The target is the protein component of ribonuclease P from Chloroflexota, part of the enzyme that trims the 5′ ends of precursor tRNAs. Its binding site consists mostly of strands and neighbouring loops.

Target sequence: MSPIRIKKENRLRKTKEFSLVYSKGDSWVNELLVLKAMPNGIQGVTRFGFSVGKRAGNAVVRNTIKRRTREAVRHIPIVDGWDLVFIAKSRANKAKYNQLLSSVHNLLEKASLLNTGTTSQE

Starting nanobody (VHH): QVQLVESGGGLVQAGDSLTLSCAASGRTFSRPVMGWFRQHPGKEREFVASIYIKWDTPYYADSVKGRFTISRDDVKNMVYLQMNSLKPEDTAVYYCAANTKRYDYNDPEAYDYWGQGTQVTVSS

Backbone model:
């Protein structure tokens, strides 16, 4: 599986963008993560947001989980034109990186958002 | 199973408008991506426009943006392509397609159902 880079234009930044995904997006869940996602209307651009539940730990722990989840997403090819928010559940604080990577892949597969036919450079 | 039938093609002059229709039968519009592709003589099919039915979210190829509009009518199970300001370069066979398994919007290989195509010819 070829890694992709998450550039600045591939990040959800505005509160309105997050709120729209939370209110209108579809959801998929597994043991470690929740994925919420919807199409964004922006040709060729997929954007990512990362959130961690308060019960997952203190600020240091939550930021570590968020960083590791972002890193896992970089290794998985994802379809263009979507806004995705990954929400780490409390169990994610005890997961090893490979478990987190498998959890991200599982959610994208369940959501039909894997881009298995195209591995392009940015 | 989805069945797709295009209509509305024909011969028009540059600058004219034309509306293509795609009648979908069998499956409902829930979750599918519906798209329009076109094929110029001797070339592969290229993306024109698509719409995520659930979210009513359209995408357009750069070559048609601002001139073409994709829309739908859930009651009639129809998808439309309004083509304005037509150019000779728009001459092609236009295909309606459905992607029911993946959320790719512009890759023809991701679409699993196709109509028979309708010819659009734009004379200069």

All structures and effects on binding here come from computation, not experiment. Numbering is sequential along each chain rather than by an antibody scheme, and residues belong to the binder unless marked as the target's. Each variant is built on the template, the best design so far, initially the starting nanobody.

## Variant 1

CDR2 takes phenylalanine in place of Tyr52 and glycine in place of Lys54. Tyr52 lies against target Pro39 and Trp82, hydrogen-bonding to the latter; Lys54 forms a salt bridge with target Asp26. Predicted affinity turns out about unchanged, and the template stays. Phe52 keeps the packing while both polar links disappear, suggesting that the ring matters more.

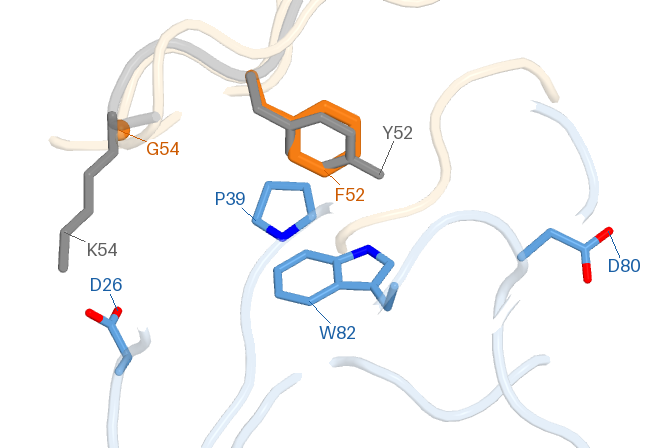
Phenylalanine at 52 and glycine at 54 near target Asp26, Pro39 and Trp82, with old side chains gray, new ones orange and target residues blue. In every panel, a dashed line is a polar contact in that particular model; some don't hold up in repeat predictions, and the text doesn't count them.

## Variant 2

The edits are arginine in place of Thr57, which touches target Pro39, and histidine in place of CDR3's Tyr103, which meets target Trp82, Ser112 and Leu113. The computed verdict is essentially unchanged binding, and neither is kept. Arg57 extends to target Asn40 and Gly41, while His103 retains the tyrosine's packing partners, which may explain the tolerance.

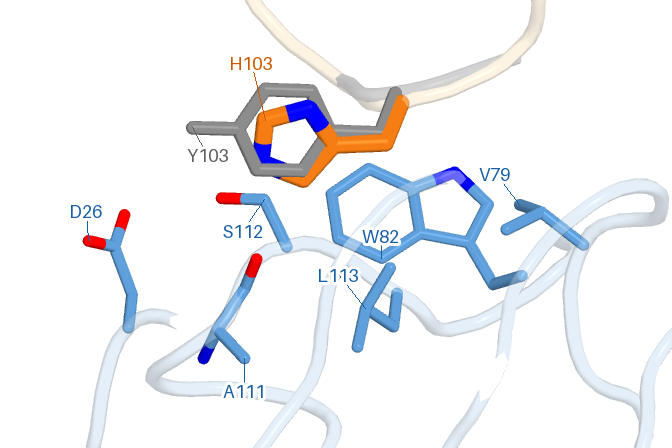
Histidine at 103 with target Trp82, Ala111, Ser112 and Leu113.

## Variant 3

CDR2 takes valine in place of Thr57, beside target Pro39, and phenylalanine in place of Tyr59, which covers the target's Pro39–Gln43 stretch and Gly81 and hydrogen-bonds to their backbone. Modelling suggests that the binder gains affinity, and this becomes the template. Phe59 keeps the packing without the hydrogen bonds, Val57 adds target Asn40, and Trp55 now rests against target Lys24. Nonpolar packing seems to suit this patch, though neither edit can be credited alone.

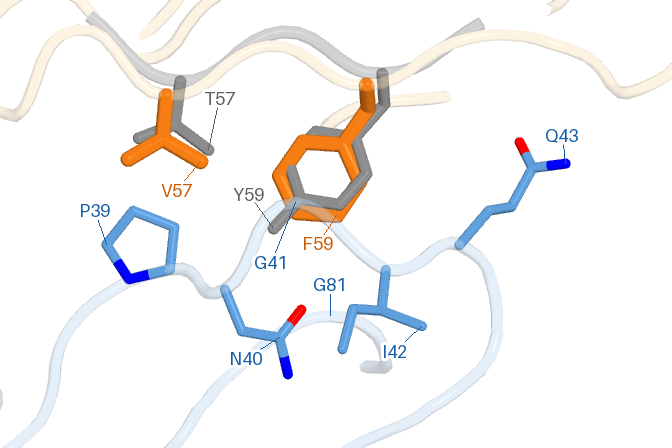
Valine at 57 and phenylalanine at 59 along target Pro39–Gln43 and Gly81.

## Variant 4

This variant has proline in place of Val57, which contacts target Pro39 and Asn40, and glycine in place of CDR3's Arg102, which hydrogen-bonds to target Thr116. The predicted result for binding is a large loss relative to the template. No reliable bound arrangement emerges. Proline may distort CDR2, and glycine may loosen CDR3.

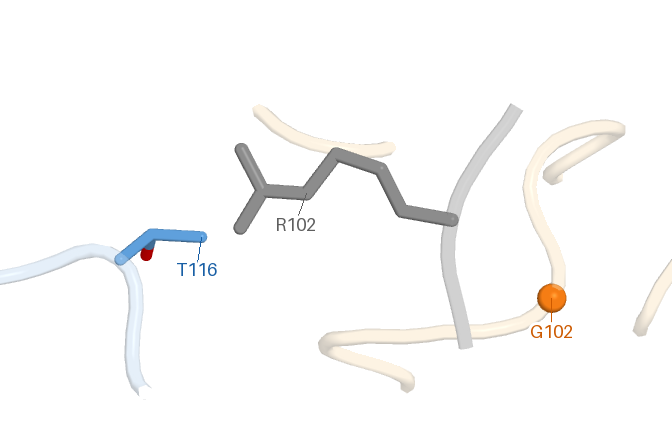
Glycine at 102, overlaid on the template's pose, with target Thr116.

## Variant 5

Proline in place of Val57, beside target Pro39 and Asn40, now accompanies tryptophan in place of Tyr105. That CDR3 tyrosine lies against target Gln43 and Asp80 and hydrogen-bonds to the backbone of target Gly44. Predicted affinity turns out far lower. The binder cannot be placed with confidence. Proline, which restricts the backbone, is the recurring suspect, but tryptophan may contribute.

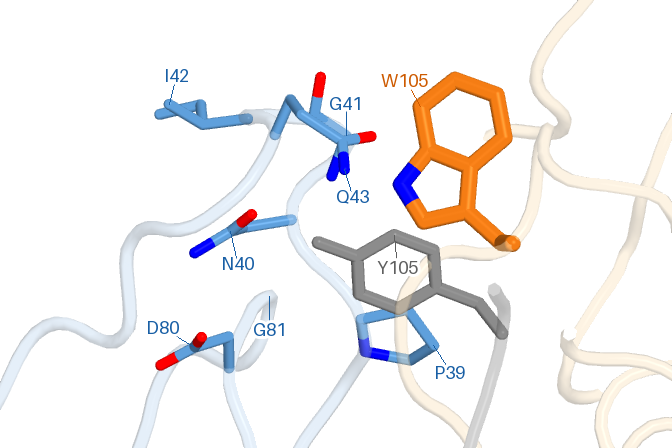
Tryptophan at 105 with target Gln43, Asp80 and Gly81.

## Variant 6

The edits are glutamate in place of Tyr52, on target Pro39 and Trp82, and isoleucine in place of Tyr105, on target Gln43 and Asp80. The computed verdict is greatly reduced binding. The binder shifts, Glu52 keeps only target Pro39, and Ile105 finds no lasting partner. Losing both rings and bringing a charge to a nonpolar patch probably outweighs new contacts by Phe47 and Arg102.

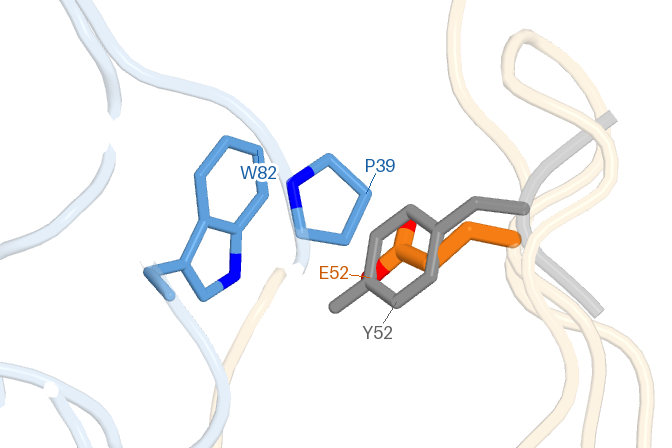
Glutamate at 52 with target Pro39 and Trp82.

## Variant 7

Leucine in place of Phe59, which spans the target's Pro39–Gln43 stretch and Gly81, joins tryptophan in place of Tyr105, which contacts target Gln43, Gly44 and Asp80. Modelling suggests that the binder loses much affinity. Leu59 reaches only target Gly41, and Trp105 only target Gln43. Shape, beyond hydrophobicity, appears to matter at one or both positions.

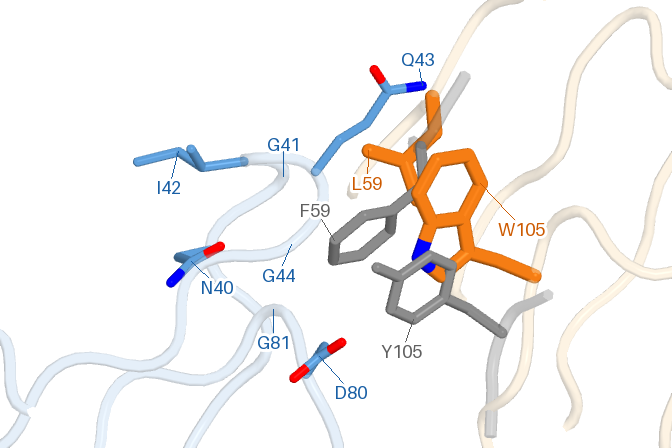
Leucine at 59 and tryptophan at 105 with target Gly41, Gln43, Gly44 and Asp80.

## Variant 8

The single edit is tryptophan in place of Asp104, a CDR3 residue that grazes target Val79. The predicted result for binding is near parity with the template, which stays. Trp104 lies against target Val79 and Asn115, and Tyr105 gains a hydrogen bond to target Asp80. These added contacts do not explain the flat outcome.

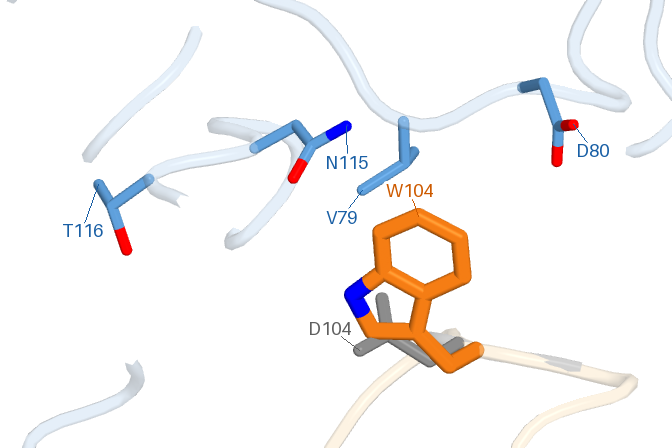
Tryptophan at 104 with target Val79, Asp80 and Asn115.

## Variant 9

This variant has glutamine in place of Arg102, the hydrogen-bond partner of target Thr116. Predicted affinity turns out much the same, and arginine stays. Gln102 makes no persistent contact, so the original bond probably contributes little.

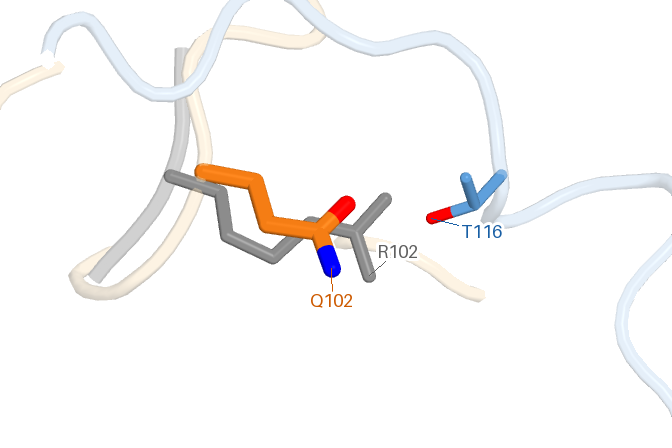
Glutamine at 102 with target Thr116.

## Variant 10

The edit is alanine in place of Tyr103, which rests against target Trp82, Ser112 and Leu113. The computed verdict is improved binding, and Ala103 enters the template. It touches target Val79, and its backbone hydrogen-bonds to target Trp82. A small side chain may let the CDR3 main chain settle more comfortably against the target.

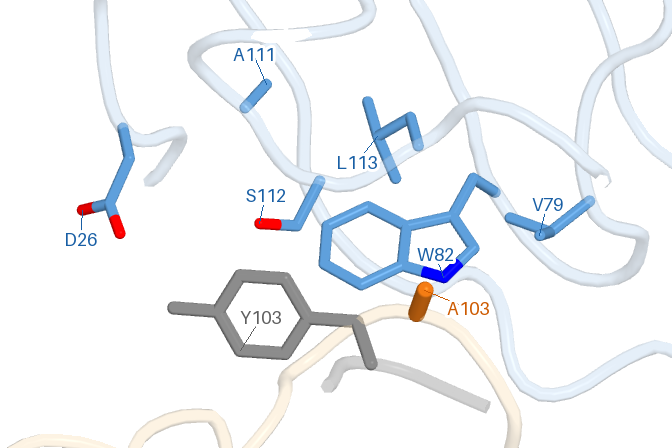
Alanine at 103 with target Val79, Trp82, Ser112 and Leu113.

## Variant 11

The edits are lysine in place of Val57, on target Pro39 and Asn40, and isoleucine in place of Ala103, beside target Val79 and Trp82. Modelling suggests that affinity falls sharply. There is no trustworthy complex to inspect. Since the similarly charged arginine is tolerated at 57 in variant 2, branched Ile103 may be the poorer fit, but this is uncertain.

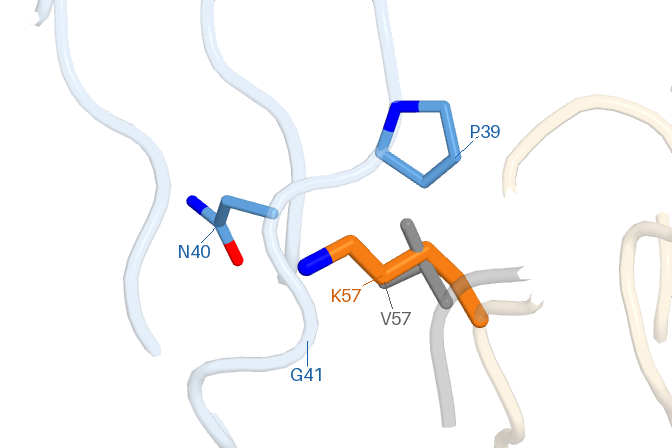
Lysine at 57 with target Pro39, Asn40 and Gly41.

## Variant 12

Tyrosine in place of Val57, on target Pro39 and Asn40, comes with phenylalanine in place of Asp104, which brushes target Val79. The predicted result for binding is a large loss relative to the template. The binder's placement is unresolved. Position 104 accepts tryptophan in variant 8, so a rigid ring at 57 seems the likelier problem.

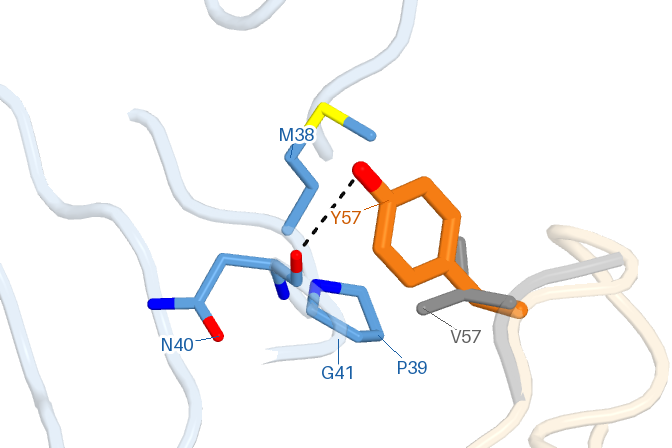
Tyrosine at 57 with target Met38, Pro39, Asn40 and Gly41.

## Variant 13

CDR1 takes threonine in place of Arg31, which now only skims target Asp26. Predicted affinity turns out roughly unchanged, and the template stays. Thr31 has no stable partner. Tyr105 and Asn106 gain hydrogen bonds to target Asp80 and Gln43, respectively, perhaps offsetting the one Ala103 loses to target Trp82.

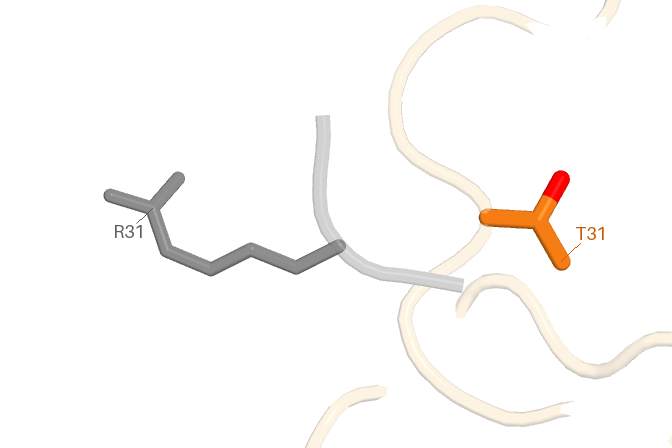
Threonine at 31, with the template overlaid on the variant's pose.

## Variant 14

The edits are glycine in place of Arg31, lightly touching target Asp26, and isoleucine in place of Tyr52, on target Pro39 and Trp82. The computed verdict is much weaker binding. Gly31 makes no lasting contact, Ile52 loses target Trp82, and Trp55, Val57 and Phe59 each shed some packing. Because Arg31 appears dispensable, the missing ring is the likelier cause.

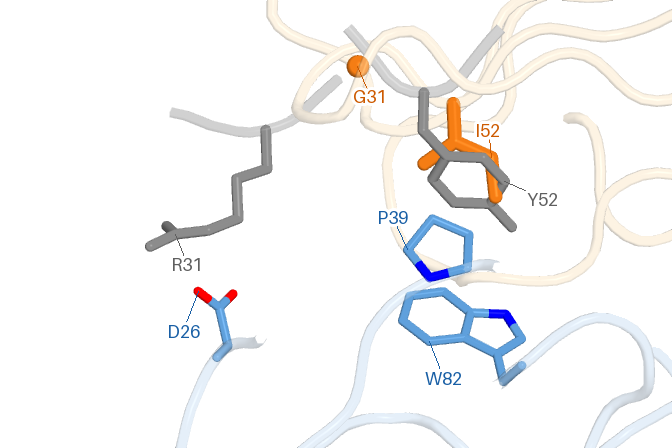
Glycine at 31 and isoleucine at 52 with target Asp26, Pro39 and Trp82.

## Variant 15

Isoleucine in place of Arg31, at the edge of target Asp26, accompanies threonine in place of Phe59, across the target's Pro39–Gln43 stretch and Gly81. Modelling suggests that the binder loses affinity. Ile31 has no stable contact, Thr59 retains only target Gly41 and Gln43, and Ala103 loses its hydrogen bond. Threonine is probably too small to cover this loop.

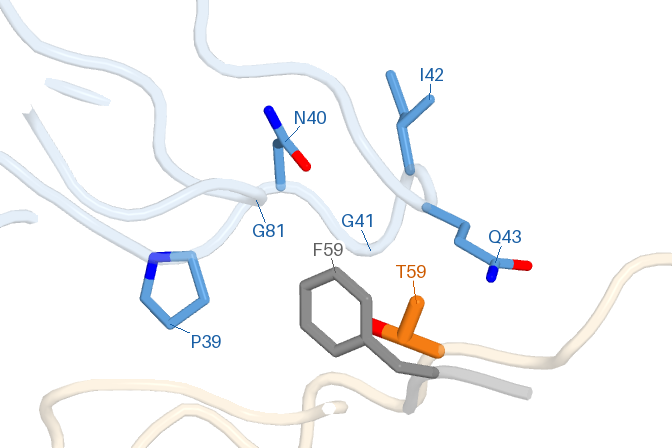
Threonine at 59 with target Pro39–Gln43 and Gly81.

## Variant 16

The edits are phenylalanine in place of Tyr52, on target Pro39 and Trp82, and arginine in place of CDR3's Asp107, which has no regular target contact. The predicted result for binding is a gain over the template, and both are kept. Phe52 preserves the packing without the hydrogen bond, Arg107 hydrogen-bonds to target Asn115, and Phe59 loses target Gln43. Variant 1 hints that Phe52 is neutral and Arg107 supplies the gain, but neither is tested alone.

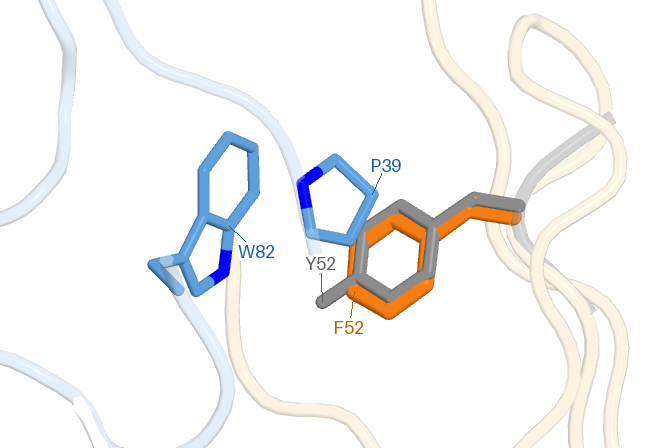
Phenylalanine at 52 with target Pro39 and Trp82.

## The design and its interface

Variant 16 is the overall best, carrying Phe52, Val57, Phe59, Ala103 and Arg107, and is predicted to bind far better than the starting nanobody.

Final sequence: QVQLVESGGGLVQAGDSLTLSCAASGRTFSRPVMGWFRQHPGKEREFVASIFIKWDVPFYADSVKGRFTISRDDVKNMVYLQMNSLKPEDTAVYYCAANTKRADYNRPEAYDYWGQGTQVTVSS

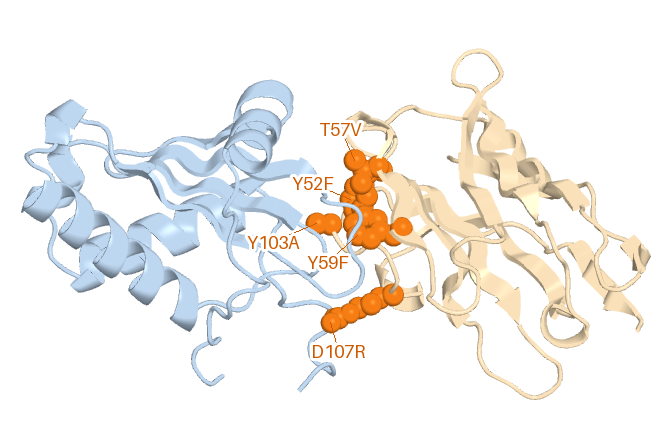
The whole final complex, target pale blue and binder pale orange, with side chains that differ from the start as orange spheres.

The predictions favor an aromatic CDR2 surface: phenylalanine or tyrosine at 52 against target Pro39 and Trp82, and phenylalanine at 59 across the target's Gly41 loop, paired with valine at 57. Trp55, never edited, packs broadly alongside. In CDR3, they favor a small alanine at 103 with its backbone bonded to target Trp82, tyrosine at 105 against target Gln43 and Asp80, and probably arginine at 107 reaching target Asn115. Single edits at 31, 102 and 104 make little predicted difference.

The choices to avoid, all inferred from paired edits, are nonaromatic residues at 52 or 59, proline or tyrosine at 57, isoleucine or tryptophan at 105, and Lys57 combined with Ile103. Overall, the predictions favor well-fitted rings and compact neighbours over simply adding bulk or hydrogen bonds.